# Fitting a minibinder to a phage protein

The target is a phage protein from the Terrabacteria group, possibly a single domain of it. Its site combines hydrophobic and charged helical surfaces with neighboring loops and the C-terminal tail.

Target sequence: MFEANGKKYELKFNLKRIEMIENAMGMPSMPELFKNRGMLSISSLKAYIAYALKEEDGDTFVKPKEGMEMADKLIEESGYLAVNEAVVTAIQRDCPFLFPAD

Starting binder, 80 residues in four helices: LFRQLVRAFGEERRDEILRLRDAARAELDRVLRENPGASDAELDRAAEAAAERGAGGLSAFERRFIYRLFFYNMLWRARQ

In silico complex, binder last:
Amino acid sequence: MFEANGKKYELKFNLKRIEMIENAMGMPSMPELFKNRGMLSISSLKAYIAYALKEEDGDTFVKPKEGMEMADKLIEESGYLAVNEAVVTAIQRDCPFLFPAD
Amino acid sequence: LFRQLVRAFGEERRDEILRLRDAARAELDRVLRENPGASDAELDRAAEAAAERGAGGLSAFERRFIYRLFFYNMLWRARQ
Repeated sequence: MFEANGKKYELKFNLKRIEMIENAMGMPSMPELFKNRGMLSISSLKAYIAYALKEEDGDTFVKPKEGMEMADKLIEESGYLAVNEAVVTAIQRDCPFLFPAD
Repeated sequence: LFRQLVRAFGEERRDEILRLRDAARAELDRVLRENPGASDAELDRAAEAAAERGAGGLSAFERRFIYRLFFYNMLWRARQ
């Protein structure tokens, strides 16, 4: 949960948002995550944030351009490691079907 | 998932990854047995429960990453 401009936001993923992120990045999402053992590049991290930011009290996703601006602020203010772990945690929580069966 | 994690983290981490898998399974089974109506918040708290325990070559971040992957993947399977 994040606060900006008097509003509360959360990171929320689903299959549709992941597809949008992959289209924006031009590459599959999960290979990078595994290859880098949970650490995302800055460009990937920003894309994930931009498409996953949702107002906490509803189903309204932030528009991607606005989401990119918010992603910059989050990283600069909270630090890469904290933001990266928050994003990855949300992916693991919301989209467990993206990972191979055990 | 286990095999992909061993490939990504290295064969020398195999035993630690296995222990994290077993811990995630045990915690999930415990939560579902003791609280069949567990809320999302309670499940998320359980997903963080074993992150602090560990000896070995994996960093704390790596242990949390692996544990959460197993926990949420197993939870999803249990709900299918």

Every structure and binding outcome here is computed, with no experiment behind it. Each candidate edits the best binder so far, called the parent, and is compared with it.

## Helix 1 and the middle of helix 4

What does Q4F+R21K do? Binder Q4 rests on target P100, and binder R21 forms a salt bridge with target D102.

Prediction: Computed binding goes down. K21 keeps the bridge and F4 adds target F34, but binder L1 and L5 lose F34. The new ring may displace existing packing rather than add to it.

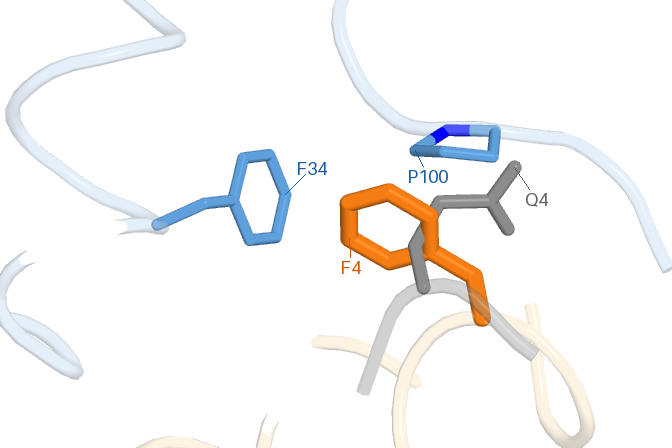
Q4F beside target F34 and P100, with the old side chain gray, the new one orange and target residues blue. Throughout, dashed lines are the polar contacts of just the one model drawn; the text counts only contacts that most of the models share.

How does E62R+F65L compare? Binder E62 pairs with target R37, while F65 lies against target L33, R37, G38, V88 and Q92.

Prediction: It scores far below the parent, with no reliable placement. Arginine may repel R37, and leucine may underfill the space the ring occupied.

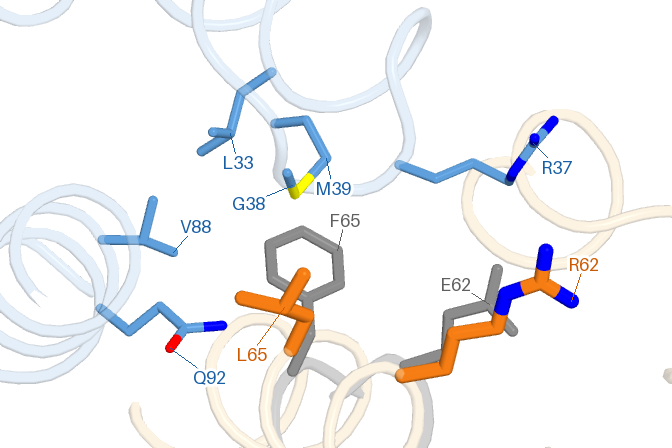
F65L and E62R, overlaid on the parent's pose, near target L33, R37, V88 and Q92.

What about F9W+F61L+F65Y+F70W? Besides F65, this changes binder F9, which touches target R37; F61, which covers G38, M39 and E85; and F70, which meets D102.

Prediction: It is strongly disfavored by the calculation, and docking is uncertain. Position 65 stays aromatic, so a ring there cannot by itself offset the other changes, or its added hydroxyl fits poorly.

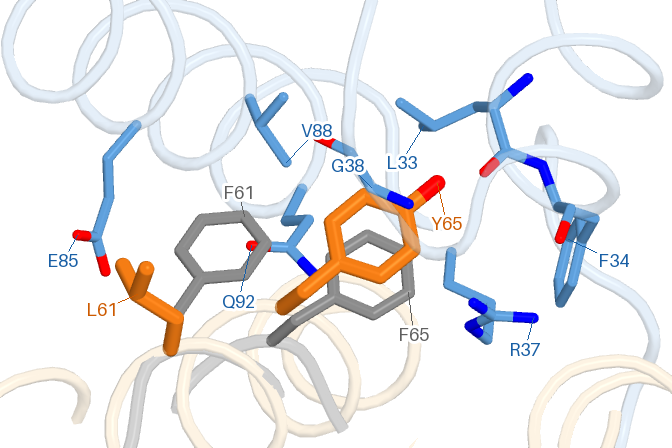
F65Y and F61L, overlaid on the parent's pose, near target L33, R37, G38 and E85.

How does L5M+A8M+F65L+R77M fare? Alongside the F65 contacts, binder L5 leans on target F34, A8 grazes F34 and R37, and R77 touches A101.

Prediction: Computed binding drops sharply, and no dependable complex emerges. F65L is again a suspect, though the three flexible methionines could contribute.

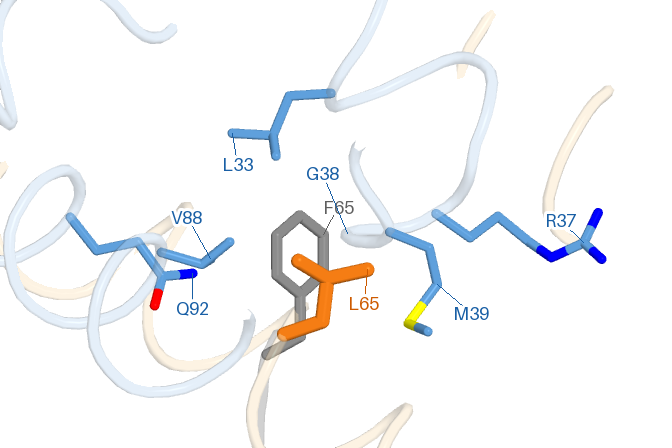
F65L, overlaid on the parent's pose, among target L33, R37, G38, V88 and Q92.

## Helix 3 and the rim

What comes of E48D+M74Y? Binder E48 only brushes target T89, and M74 only brushes target D102.

Prediction: The pair is predicted to strengthen binding and becomes the parent. D48 makes no lasting contact, but Y74 hydrogen-bonds to D102, and binder D40 gains a salt bridge with target R93. Tyrosine offers a hydroxyl that methionine lacks, which may help, although neither edit is tested alone.

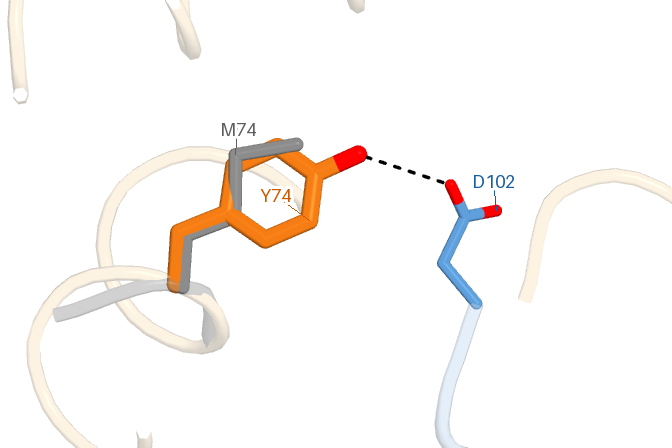
M74Y beside target D102.

Does A50S+A60S matter? Neither binder alanine is in regular contact with the target.

Prediction: It scores below the parent. The serines make no contact either, while binder D40 loses target R93 and L69 loses F34. Serine is less helix-friendly than alanine, so the effect may be indirect.

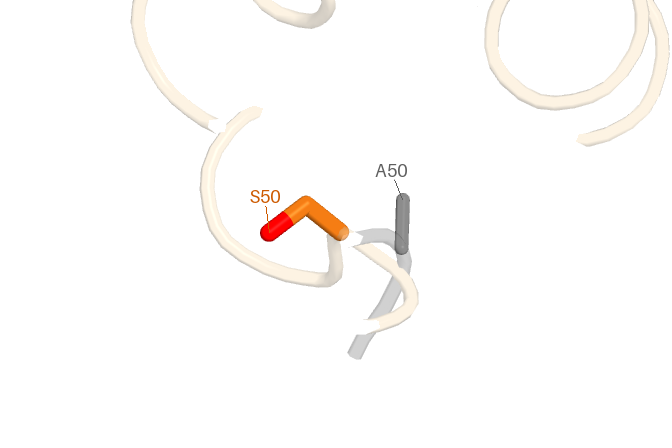
A50S, with no target residue near enough to draw.

## The binder's N-terminal end

What follows from F2H+L5F+F9H+F65L? The backbone of binder F2 hydrogen-bonds to target D102, L5 meets F34, F9 meets R37, and F65 sits between L33 and V88.

Prediction: The set is predicted to weaken binding greatly, leaving the pose unresolved. F65L recurs, and the more polar histidines may also undermine helix 1 packing.

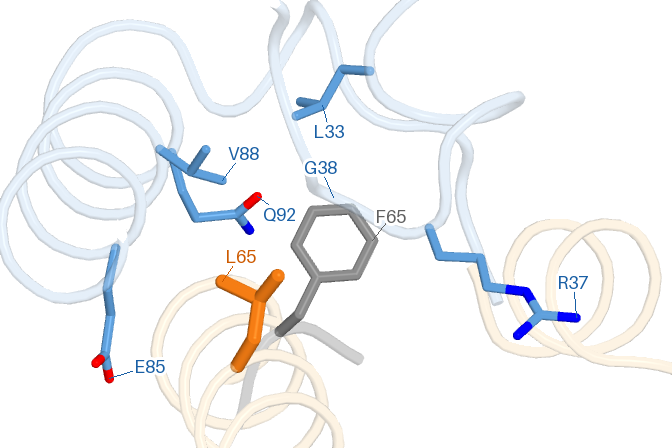
F65L near target L33, R37, G38, V88 and Q92.

And L1M+L5P+F9L+R64D? Binder L1 touches target F34, P100 and D102, L5 and F9 rest on F34 and R37 respectively, and R64 pairs with E85.

Prediction: It falls far below the parent in score, without a trustworthy pose. Proline may disturb helix 1, and aspartate would put a negative charge opposite E85.

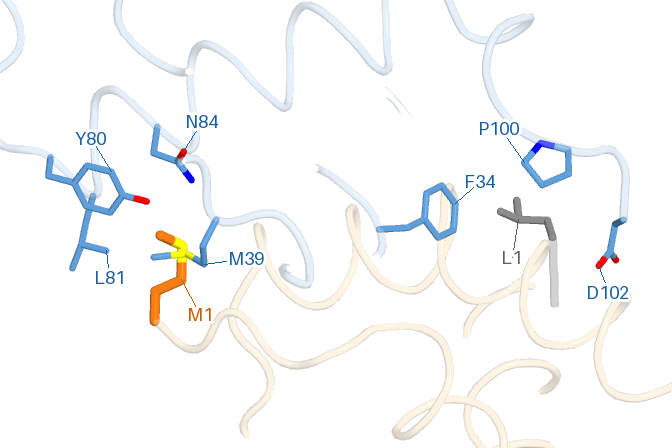
L1M, overlaid on the parent's pose, with target residues including F34, P100 and D102.

Where does L1M+A8M+L18R+N73Y land? Binder L1 lies on target F34 and the tail, A8 skims F34 and R37, L18 is off the interface, and N73 hydrogen-bonds to the target's P96 backbone.

Prediction: It is predicted to be strongly deleterious. M1 shifts to target F99 and A101, M8 reaches F34 and K35, and R18 makes no contact. Y73 only grazes P96 and A101, and the binder's D40 bridge disappears. Losing the compact amide that bonded to the backbone plausibly outweighs the new packing.

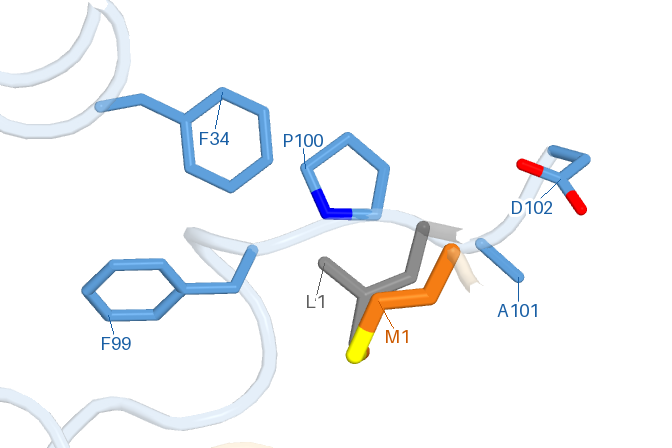
L1M among target F34, F99, P100, A101 and D102.

## Helix 4 and its neighbors

What is the effect of A50S+Y67F? Neither binder residue steadily touches the target.

Prediction: Computed binding goes down steeply. Both positions stay out of contact. Binder D40 and D44 gain bridges to target K12 and R93, but D40 nears the like-charged D94, F65 loses L33, and F2 loses its bond to D102. These shifts do not clearly explain so large a fall.

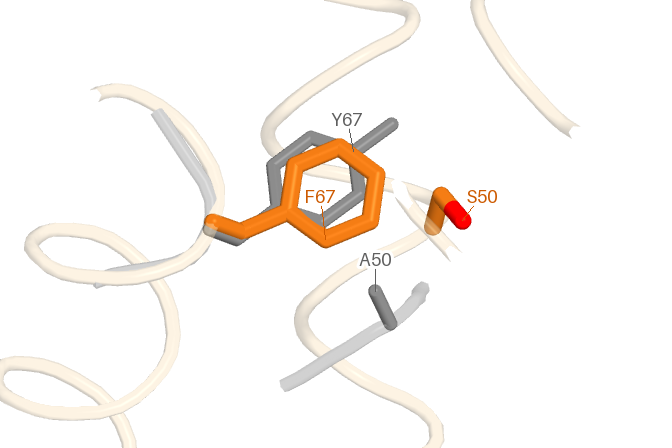
A50S and Y67F, with no target residue within drawing range.

How about Q4N+R21K+R64H+W76M? Binder Q4 touches target P100, R21 just reaches D102, R64 bridges to E85, and W76 covers P96 and F97.

Prediction: It is heavily disfavored by the calculation, and the binder docks differently. N4 brushes target E85, K21 has no partner, H64 meets R37, and M76 meets L81. Removing both a salt bridge and a broad ring probably loosens the original arrangement.

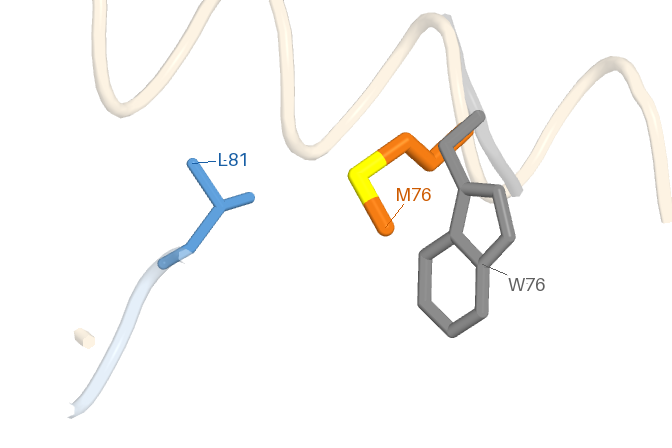
W76M near target L81, with the parent overlaid on the candidate's pose.

What happens with R68L+Y74I? Binder R68 bridges to target E85 and hydrogen-bonds to T89, while Y74 hydrogen-bonds to D102.

Prediction: Binding is predicted to weaken markedly, with no convincing pose. Neither hydrocarbon side chain can make those polar interactions, a likely cause.

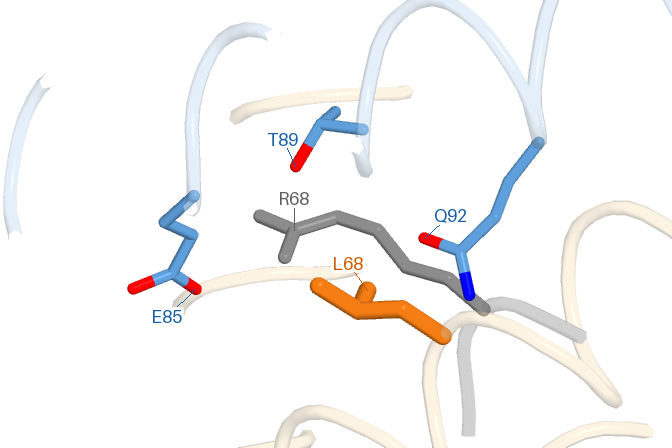
R68L, overlaid on the parent's pose, near target E85, T89 and Q92.

How does D44E+A60S+Y67F+L69P turn out? Binder D44 grazes target T89, A60 and Y67 have no steady partners, and L69 lies on target F34, Q92 and F99.

Prediction: It scores above the parent and replaces it. The longer E44 rests on T89, while S60 and F67 remain out of contact. P69 keeps Q92 and F99 but releases F34, and binder L1 resettles against F99 and A101. Proline usually strains a helix, yet here it may allow a closer fit. No single edit can be credited, and A60S and Y67F both appeared in lower-scoring candidates.

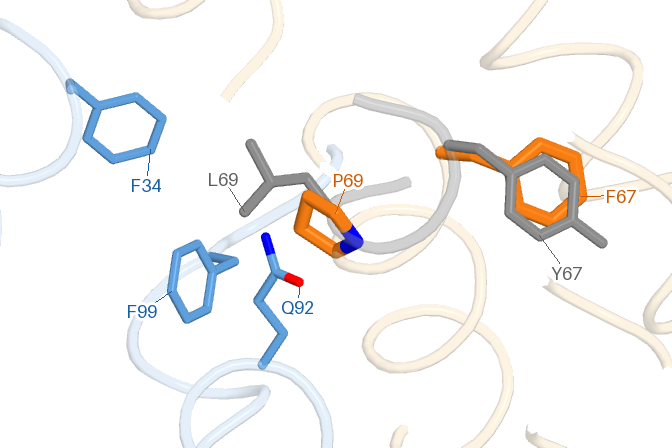
L69P and Y67F, with target F34, Q92 and F99.

What does R64Q+F65L+P69E+F70W bring? Binder R64 pairs with target E85, F65 spans L33, R37, G38 and V88, P69 meets Q92 and F99, and F70 meets A101.

Prediction: It is predicted to be severely deleterious, and placement is unreliable. It removes a charge pair, puts an acid beside hydrophobic F99 and repeats F65L, any of which could be responsible.

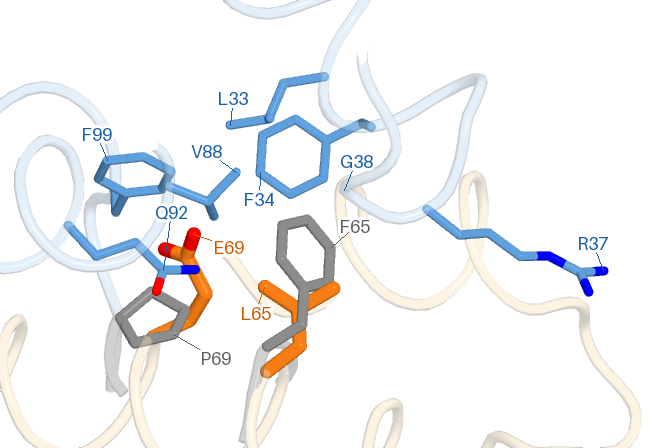
F65L and P69E, overlaid on the parent's pose, near target L33, V88, Q92 and F99.

What of F65Q+P69W? Binder F65 occupies the patch around target L33 and V88, with P69 alongside on Q92 and F99.

Prediction: Computed binding goes down, though the binder stays docked. Q65 keeps V88 and hydrogen-bonds to the target's R37 backbone but loses L33. W69 adds F34, which binder L1 gives up. The hydrogen bond and larger neighbor may partly make up for the missing phenylalanine.

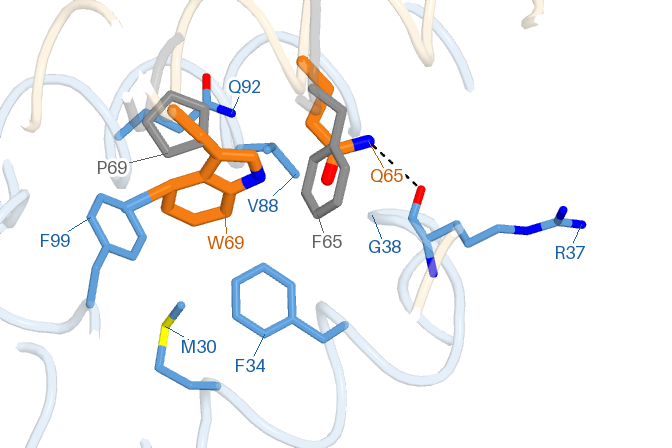
F65Q and P69W near target F34, R37, V88, Q92 and F99.

How does Q4L+A8V+F61L+E62D perform? Binder Q4 touches target F34, the A8 backbone hydrogen-bonds to R37, F61 covers G38, M39 and E85, and E62 skims R37.

Prediction: It is disfavored by the calculation. L4 adds target P100, V8 adds F34, and D62 still skims R37, but L61 only brushes M39 and E85. Losing the ring's broad coverage may cost more than helix 1 gains.

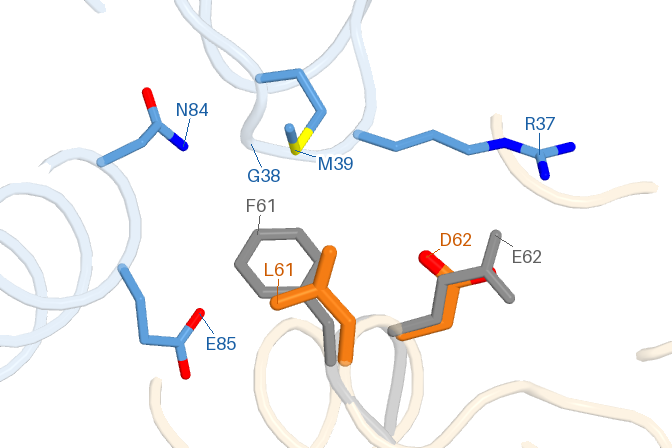
F61L and E62D near target R37, G38, M39 and E85.

## The whole interface

The best design carries D44E+E48D+A60S+Y67F+L69P+M74Y. It scores far above the start, with a confidently modelled interface.

Final sequence: LFRQLVRAFGEERRDEILRLRDAARAELDRVLRENPGASDAELERAADAAAERGAGGLSSFERRFIFRPFFYNYLWRARQ

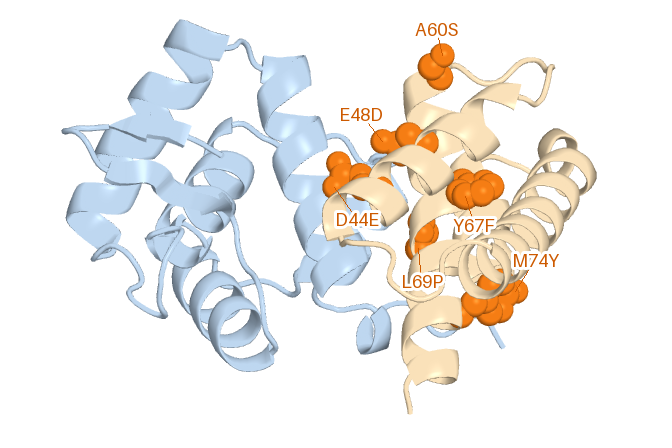
The final complex, with the target pale blue, the binder pale orange and side chains that differ from the start as orange spheres.

What does this target want from a binder? Since edits always come in groups, preferences at single positions are inferences.

The predictions favor broad rings on helix 4: binder F65 against target L33, R37, G38 and V88, F61 over G38 and M39, Y72 on Q92 and R93, and W76 on P96 and F97. They favor positive charge at binder R64 and R68, opposite target E85, and a small amide at N73 to hydrogen-bond with the tail's backbone. On helix 1, binder L1 and L5 supply hydrophobic cover for target F34, and F9 rests on R37.

The favored edits lie mostly around this core: binder E44 on target T89, compact P69 on Q92 and F99, and Y74 by the tail, where it ends up against A101.

The predictions argue against replacing F65, especially with leucine, shrinking F61, removing either arginine's charge or enlarging N73. Extra bulk near target F34 is no sure gain, and even edits away from the interface, such as A50S, can accompany weaker predicted binding.